A tyrosine on a loop marks one end of this site, next to two helical stretches that mix leucines and a proline with many charged side chains. The target is a HAD family hydrolase from Bacteroidota, and the binder is a nanobody of 113 residues. All structures and binding changes here are a computational model's predictions, not experimental observations.

Target sequence: MPKKAIIYDLDNTIYPVSSIGDKLFGPLFDLILQSGKHSDSIEDIKKAIMRTPFRLVAERHNFSDELTAKAIELQEAMDYKYVIHPFEDYPEIKNIPGERFLVTTGFKTMQMSKIKQMGIENDFKEVHVVNPAVSSKKEVFADILQRNNYKPEEVLVVGDDPESEIQAAKALGIPTVLYDKHEEQDTGLATYKISHFAALKDIYLNS

Starting nanobody: DVQLVESGGGLVQPGGSLRLSCAASESIDNINILAWYRQGPGEQRELVAVIINNGRTIYADSVKGRFTISRDNAKNMVYLLMSNLRPEDTAVYYCNRNGLDPWGQGTQVTVSS

In silico complex, binder last:
């Protein structure tokens, strides 16, 4: 089936989250540390925030309702002001015919500022920031298919997280590509696995 | 990038008031978060107050009800009005946008009889 589009995740798919570390969360860490209304060490919380959606972090580390509300309000306003370098192989995706979509989970102001700092905002037909409190990646993927009259087999979903975009795409019958830059993961539920975007074009054209 | 310069500190008696100022080197219209921090002698720097571009404010528990953060985007200024000052408010006060380097020189506030 000729493909018509690719849907990409942002974090750890287009750029390494590790490259922006503590710069991402400074005032948030300060708010949490000073509250004392959490159950675990600040170092454990910092590690968790880097890898896990904030609402899950708040639940797992027993943040008070007041701390959670303040932290969410702060994060809704936070943006990223430093340059972000995409992975060195990112430009390869521009050699692939068809439409490109970006779908990411997070706070809208933060995710849009990352996209701006990478200079990639014009590389995509649409950019979607999913608020998990009111929507899901599965719902956004389904909406993209419907609005563009794509069949599931005409689209690829590319991401690094088997439990997020890969699982959501599988539920809709969309073929998936696990981006595993460091070759640390099994293909698992994904249809394909790559470690470099140069390989994506052949998958797109020949699958 | 935006430089932020603190001023307005000084010596004040317990129960007194001071207004700190933070002058930005360029427009703050598009800076969503601006904050005051402080660092007492031998202590780590702590967050004091945050002002968000939508007007909402967040305060550390230790200063809630006594301090007021505000911003004047037309003048590129951030302010901290400190009331009912206590000796434990003695610190160098800093204005910052991201809680990260670089930090300004700060302005010393000393609360002492």
């Amino acid at each position: 089936m000729p493909k018509k589009a690719i849907i990409y995740d942002l974090d750890n798919t287009i750029y390494p989250v590790s490259s922006i570390g503590d710069k991402l969360f400074g005032p948030l860490f300060d708010l949490i540390l000073q509250s004392g209304k959490h159950s675990d060490s600040i170092e454990d919380i910092k590690k968790a925030i880097m890898r896990t959606p904030f609402r899950l972090v708040a639940e797992r580390h027993n943040f008070s309702d007041e701390l959670t509300a303040k932290a969410i309000e702060l994060q809704e306003a936070m943006d990223y002001k430093y340059v972000i370098h995409p992975f060195e192989d990112y430009p390869e995706i521009k050699n692939i015919p068809g439409e490109r979509f970006l779908v990411t989970t997070g706070f809208k102001t933060m995710q849009m500022s990352k996209i701006k700092q990478m200079g990639i905002e014009n590389d995509f037909k649409e950019v979607h920031v999913v608020n998990p409190a009111v929507s899901s990646k599965k719902e956004v993927f389904a909406d993209i298919l419907q609005r563009n009259n794509y069949k599931p087999e005409e689209v690829l979903v590319v991401g690094d997280d088997p439990e997020s975009e890969i699982q959501a795409a599988k539920a809709l019958g969309i073929p998936t590509v696990l981006y595993d830059k460091h070759e640390e993961q099994d293909t698992g539920l994904a249809t394909y696995k790559i470690s470099h975007f140069a390989a994506l074009k052949d998958i797109y054209l020949n699958s | 990038d935006v430089q932020l310069v603190e001023s307005g500190g000084g010596l004040v008696q317990p129960g007194g008031s001071l207004r700190l100022s933070c002058a930005a080197s360029e427009s703050i219209d598009n800076i969503n978060i601006l904050a005051w921090y402080r660092q007492g002698p031998g202590e780590q720097r702590e967050l004091v107050a945050v002002i968000i571009n939508n007007g909402r404010t967040i305060y550390a528990d230790s200063v809630k009800g006594r301090f007021t953060i505000s911003r004047d985007n037309a003048k590129n200024m951030v302010y901290l009005l400190m009331s009912n000052l206590r000796p434990e408010d003695t610190a160098v006060y800093y204005c910052n946008r991201n809680g990260l380097d670089p930090w300004g020189q700060g302005t010393q506030v000393t609360v002492s009889s």

Numbering is sequential along each chain, without an antibody numbering scheme. Substitutions are always in the nanobody, and each design is compared with the parent sequence, meaning the best one up to that point.

## Design 1: I33P, I52N, L100F

I33 in CDR1 rests on target L74, A77 and M78, I52 in CDR2 on target A77, and L100 in CDR3 on target K23 and Y82. Predicted binding is reduced, so the starting sequence remains the parent. The model finds no reliable pose. With all three loops altered at nonpolar contacts, no single substitution can be blamed.

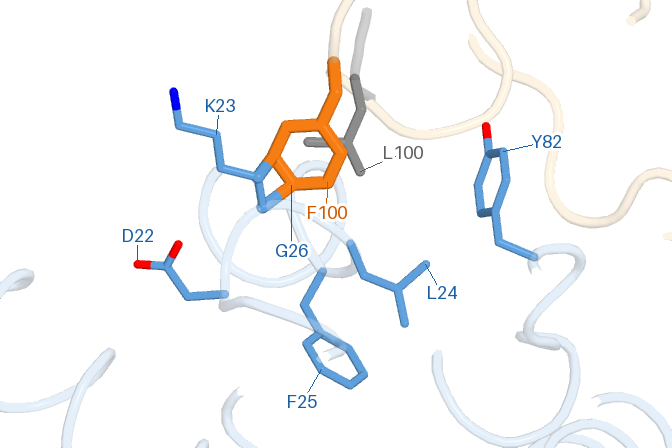
L100F near target K23 and Y82, with the old side chain in gray, the new one in orange and target residues in blue. In every panel, a dashed line is a polar contact in that particular model; some don't hold up in repeat predictions, and the text doesn't count them.

## Design 2: N30P, N32Y

In CDR1, N30 grazes target K81 and N32 hydrogen-bonds to the backbone of target A77. The pair is predicted to impair binding and is dropped. The nanobody's placement becomes uncertain. Proline may restrict the loop, and tyrosine may be too long to reproduce asparagine's hydrogen bond.

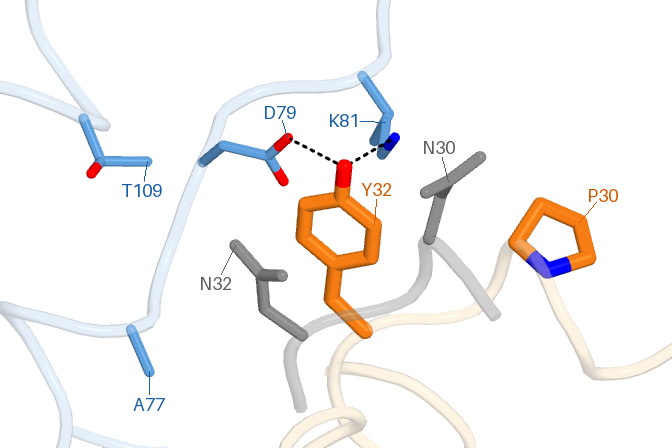
N32Y and N30P beside target A77, D79 and K81.

## Design 3: G99S

G99 in CDR3 makes only faint contact with target P27 and D30. Predicted binding is improved, and S99 enters the parent sequence. Serine brushes the same residues plus target G26, while framework K64 gains a salt bridge to target E66. A small polar side chain plausibly suits the space beside an aspartate, though these light contacts do not fully explain the gain.

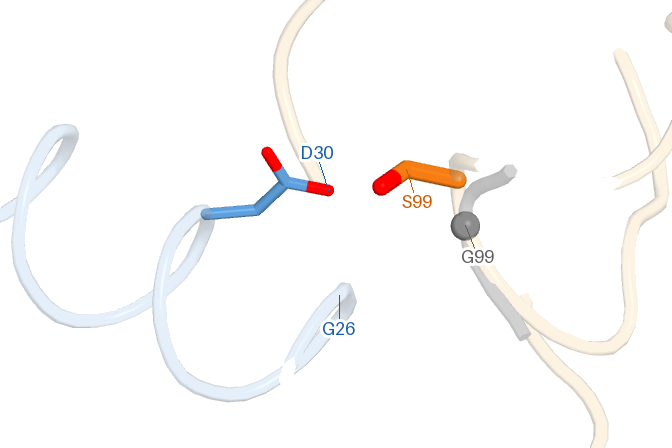
G99S next to target G26 and D30.

## Design 4: I52H, I58L

These CDR2 isoleucines lie along one target helix, I52 against E73 and A77, and I58 against K70 and L74. The design comes out far behind in the prediction and is set aside. It has no dependable pose. A polar ring at 52 or different branching at 58 could spoil the fit against the helix.

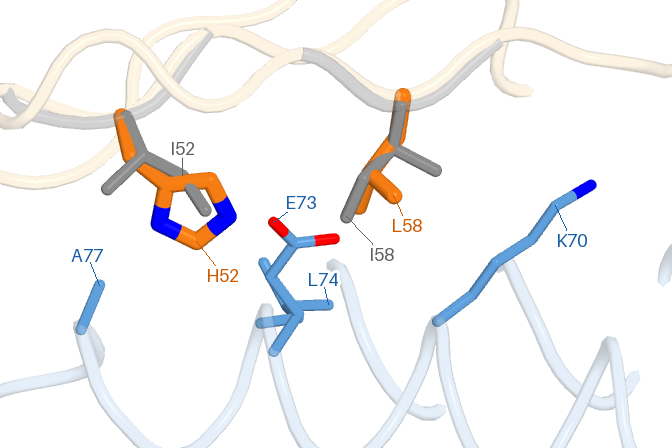
I58L and I52H near target K70, E73, L74 and A77, with the variant laid onto the earlier design's pose.

## Design 5: N30S, V50I, R56K

N30 in CDR1 skims target D79. In CDR2, V50 just reaches target L74, and R56 lies against target E73 and forms a salt bridge with it. The combination is expected to enhance affinity, and all three substitutions carry forward.

S30 makes a backbone hydrogen bond with target K81, I50 packs properly on L74, and K56 preserves the E73 contacts. Binder N32 and L47 add packing on target A77 and D30, respectively, although binder D61 loses its salt bridge to target K70. Isoleucine's extra carbon may fill a gap, but the credit cannot be divided.

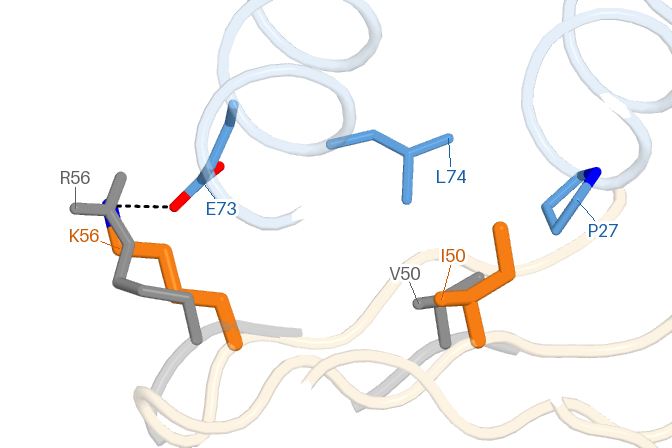
R56K and V50I with target P27, E73 and L74.

## Design 6: I52V, R97Y

I52 now sits against target E73 and L74, and R97 in CDR3 lies near the like charge of target K81. Predicted binding is greatly reduced, and the parent sequence stands.

The pose shifts: V52 rests on target A77, and Y97 grazes target K23 and P27. Some contacts appear elsewhere, but binder S30 and N32 lose their hydrogen bonds to target K81 and A77. Any relief of charge repulsion seems to be outweighed by the rearrangement.

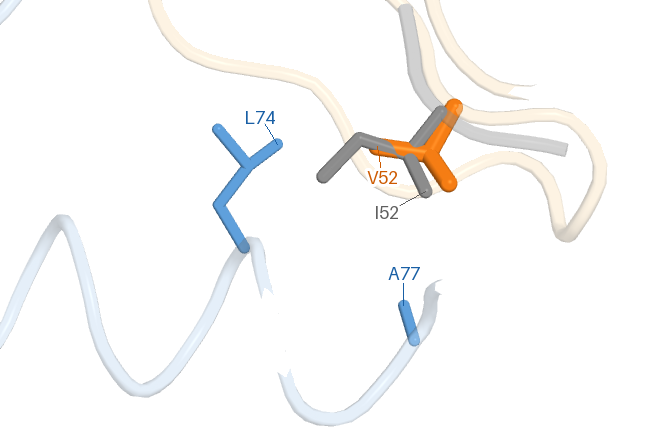
I52V near target L74 and A77, with the old binder laid onto the new pose.

## Design 7: I33W, K56P, N98A

I33 covers target L74, A77 and M78, K56 pairs with target E73, and N98 in CDR3 lightly touches target K23, L24 and Y82. These substitutions are predicted to be very harmful and are discarded. No convincing complex emerges. Tryptophan may crowd the nonpolar patch, while proline removes a charge partner and alanine a polar group.

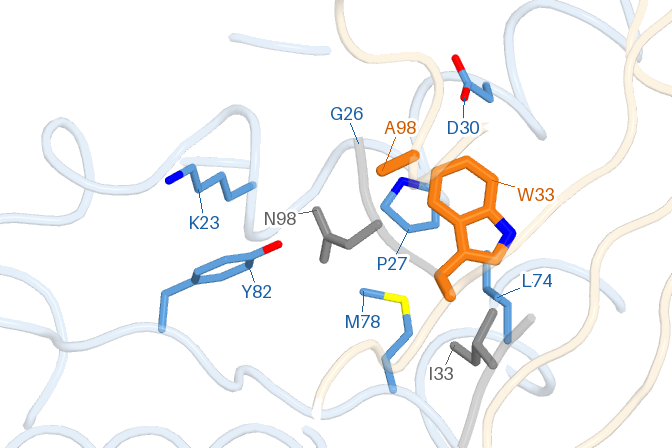
I33W and N98A among target K23, P27, L74, M78 and Y82.

## Design 8: I52L

I52 contacts target E73 and L74. Leucine here comes out behind in the prediction, so the parent keeps isoleucine. L52 extends its packing to target A77, and binder S99 gains a hydrogen bond to the backbone of target K23, but binder K56 stops packing on E73. The altered branching may disturb that neighboring lysine, offsetting the added contacts.

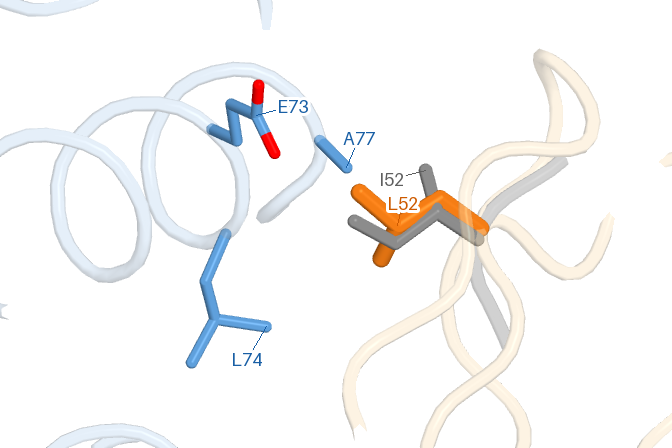
I52L against target E73, L74 and A77.

## Design 9: L100H, D101T

In CDR3, L100 leans on target K23, while D101 both packs against target Y82 and hydrogen-bonds to it. The pair is expected to reduce affinity sharply and is not kept. H100 only brushes target D22 and G26, and T101 has no stable contact. The likely cost is that this part of the loop lets go of both the lysine and the tyrosine.

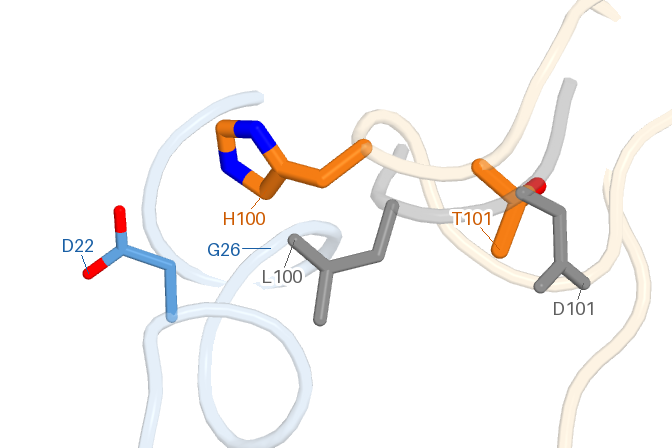
L100H and D101T near target D22 and G26, with the old binder laid onto the new pose.

## Design 10: I33L, N98T

I33 packs against target L74, A77 and M78, and N98 sits at the fringe of target K23, L24 and Y82. Predicted binding falls steeply, leaving the parent sequence as it is.

L33 retains L74 and M78 but loses A77, and T98 merely skims L24. Binder N32 also stops packing on A77, and binder K64 loses its salt bridge to target E66. Branching close to the backbone may matter at 33, or the amide at 98, or both.

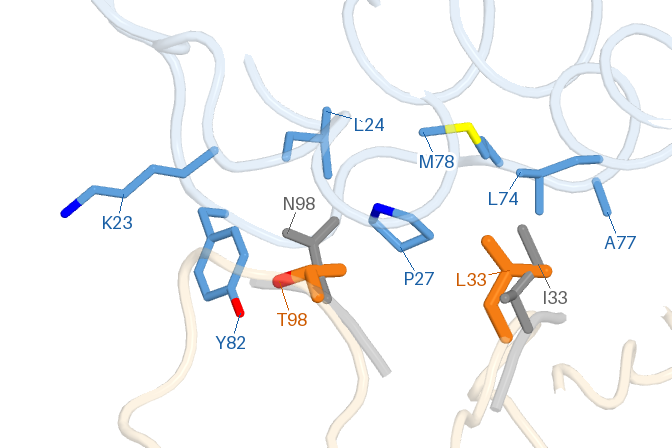
I33L and N98T with target L24, L74, A77, M78 and Y82.

## Design 11: S30R, I33P

S30 has a backbone hydrogen bond with target K81, and I33 occupies the patch formed by target L74, A77 and M78. The changes are predicted to impair binding severely, and neither is retained. The model cannot settle on a pose. Arginine brings positive charge toward a lysine, and proline could distort CDR1.

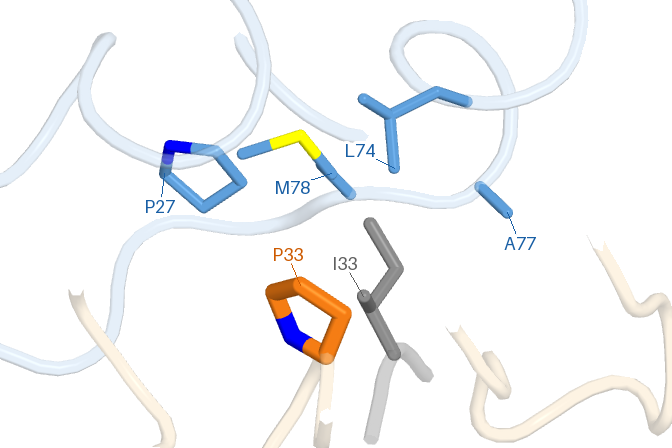
I33P beside target P27, L74, A77 and M78.

## Design 12: I52L, L100Q

I52 rests against target E73 and L74, and L100 against target K23. This design comes out ahead in the prediction and becomes the parent sequence. L52 packs on target A77, and Q100 on target D22 as well as K23.

Because I52L alone reduces predicted binding on the same parent, the gain points to L100Q, at least in this pairing. Glutamine probably suits this charged edge because it can lie along the lysine while ending in a polar amide.

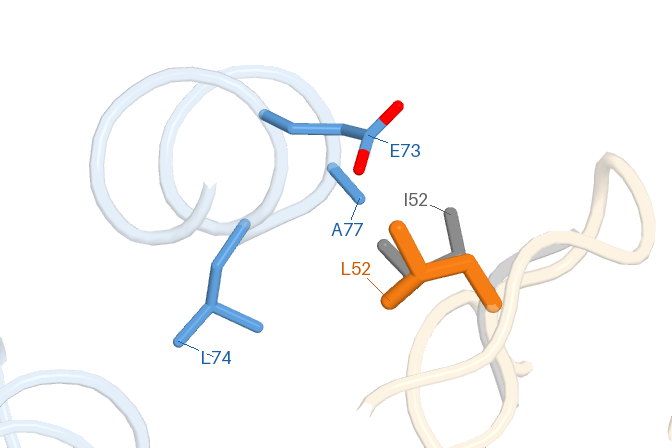
I52L alongside target E73, L74 and A77.

## Design 13: I33V, T57S

In this parent, I33 touches target P27, L74, A77 and M78, whereas T57 in CDR2 has no lasting contact. The substitutions are predicted to be helpful, and both are kept. V33 holds P27, L74 and M78 but gives up A77, and S57 remains off the target. Valine may fit more comfortably while keeping isoleucine's branching near the backbone, but the contacts do not explain the gain, and neither change is tested alone.

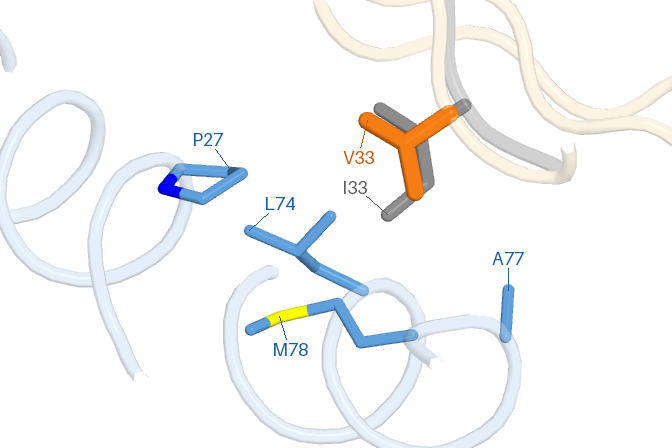
I33V facing target P27, L74, A77 and M78.

## Design 14: V33I, S99G, D101E

V33 rests on target P27, L74 and M78, and S99 now hydrogen-bonds to target D30. D101 forms a salt bridge with target K23 in addition to its hold on target Y82. Predicted binding is much reduced, and the design is dropped.

I33 trades P27 for A77, G99 loses the D30 bond, and E101 is left with a backbone hydrogen bond to Y82. Binder N98 also loses a hydrogen bond to the K23 backbone. Two substitutions reverse earlier changes, so glutamate's extra length is only one possible cause of the weakened polar network.

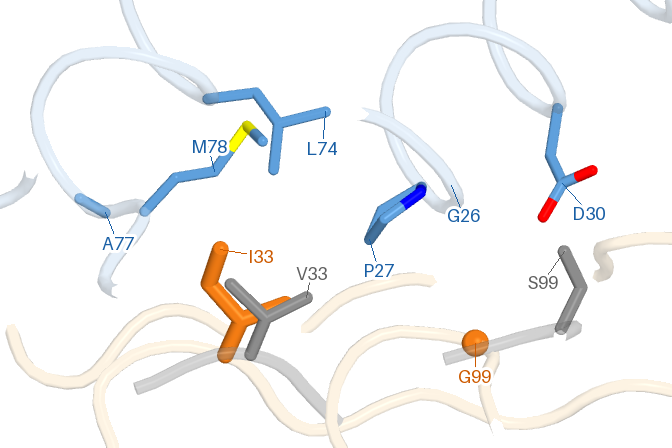
V33I and S99G near target P27, D30, L74, A77 and M78.

## Design 15: S30R, D101P

S30 meets target K81 through a backbone hydrogen bond, and D101 engages target K23 and Y82. The design lands far behind in the prediction, so the parent sequence stays. Its pose is unresolved. Proline cannot supply aspartate's charge or side-chain hydrogen bonding, and arginine may again be repelled by the nearby lysine.

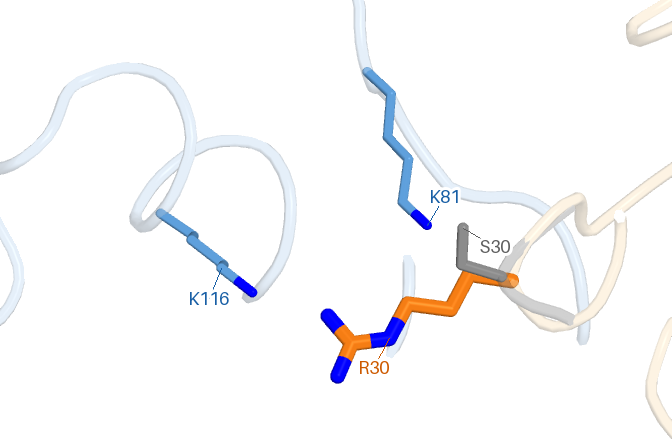
S30R near target K81 and K116, with the variant laid onto the earlier design's pose.

## Design 16: L52V, S99L, D101M

L52 spans target E73, L74 and A77, S99 bonds to target D30, and D101 holds target K23 and Y82. The set is predicted to be strongly harmful and goes no further. No trustworthy pose is found. Nonpolar side chains at 99 and 101 probably leave polar target groups without partners, and valine offers less reach at 52.

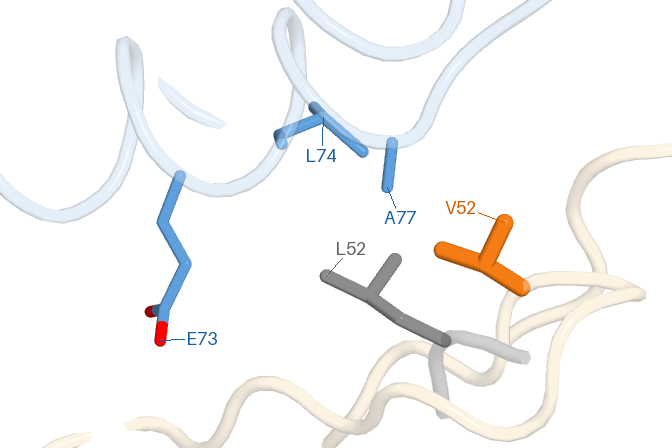
L52V next to target E73, L74 and A77.

## Design 17: R97K

R97 makes only glancing contact with target P27 and Y82. Lysine is expected to reduce affinity substantially, so arginine stays.

K97 has no persistent target contact. Binder S99 gains packing on target G26 and P27, but binder N98 and Q100 lose their hydrogen bond and packing, respectively, with target K23. Since the charge is conserved, arginine's shape or hydrogen bonding probably helps organize CDR3.

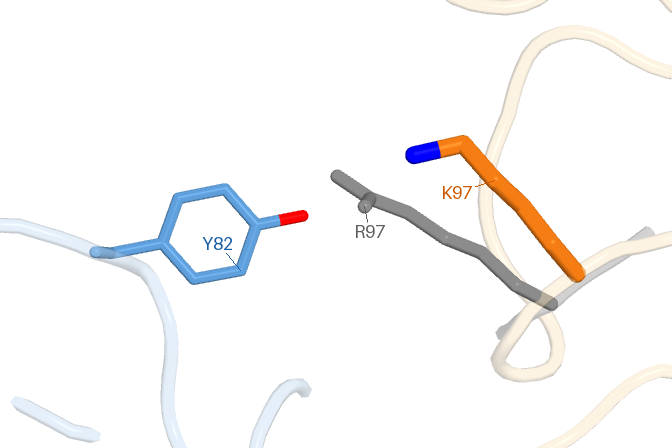
R97K near target Y82.

## Design 18: L52M, R97N

L52 lies across target E73, L74 and A77, and R97 skims target P27 and Y82. Predicted binding is reduced, and the parent sequence is retained.

M52 keeps the same partners, while N97 makes no stable contact. Despite some new packing elsewhere, binder N98 and Q100 lose the same K23 contacts as with R97K. That repetition suggests a structural role for arginine, although methionine may contribute.

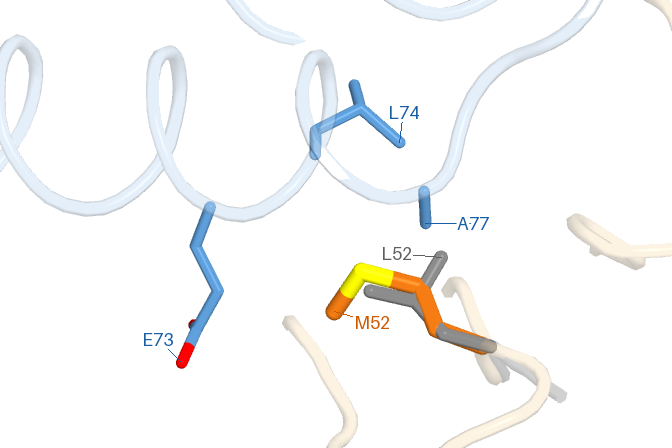
L52M against target E73, L74 and A77.

## The resulting nanobody

The best sequence overall is design 13, which carries N30S, I33V, V50I, I52L, R56K, T57S, G99S and L100Q. Its predicted binding is much improved over the start, and its interface is modelled with confidence.

Final nanobody: DVQLVESGGGLVQPGGSLRLSCAASESIDSINVLAWYRQGPGEQRELVAIILNNGKSIYADSVKGRFTISRDNAKNMVYLLMSNLRPEDTAVYYCNRNSQDPWGQGTQVTVSS

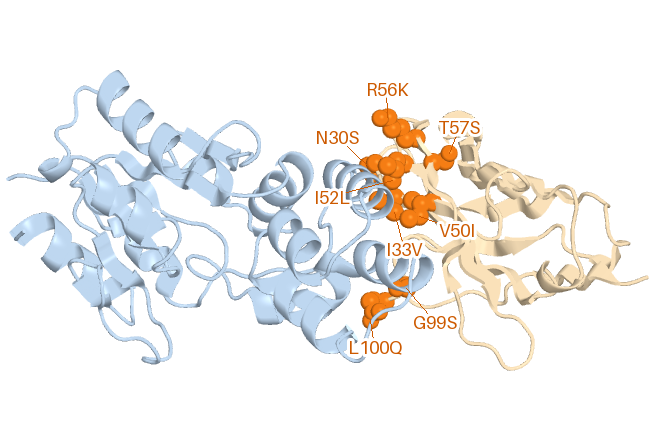
The whole final complex, with the target in pale blue, the binder in pale orange and side chains that differ from the start as orange spheres.

## What the predictions favor

The predictions favor medium-sized aliphatic side chains around target L74. Binder V33, I50, L52 and I58 all meet it, with V33 also covering target P27 and M78. Shape appears to matter, since leucine at 52 pays off only in company.

Around this core, the target's charges and backbone call for polar partners. In CDR3, the preferred residues are a small hydroxyl at 99 for target D30, an amide at 98 and aspartate at 101 for target K23 and Y82, and glutamine at 100 along K23. Arginine at 97 is worth preserving despite its sparse contacts. In CDR1, binder S30 and N32 hydrogen-bond to target K81, A77 and D79, while a positive residue at 56 pairs with target E73. The framework also contributes, with binder Y37 and L47 on target D30, and binder D61 and K64 pairing with target K70 and E66, respectively.

The predictions argue against prolines at these loop contacts, bulky residues at 32 or 33, arginine at 30, and replacing R97 or D101. Apart from R97K, those warnings come from combined substitutions, so they apply most firmly to the combinations tried.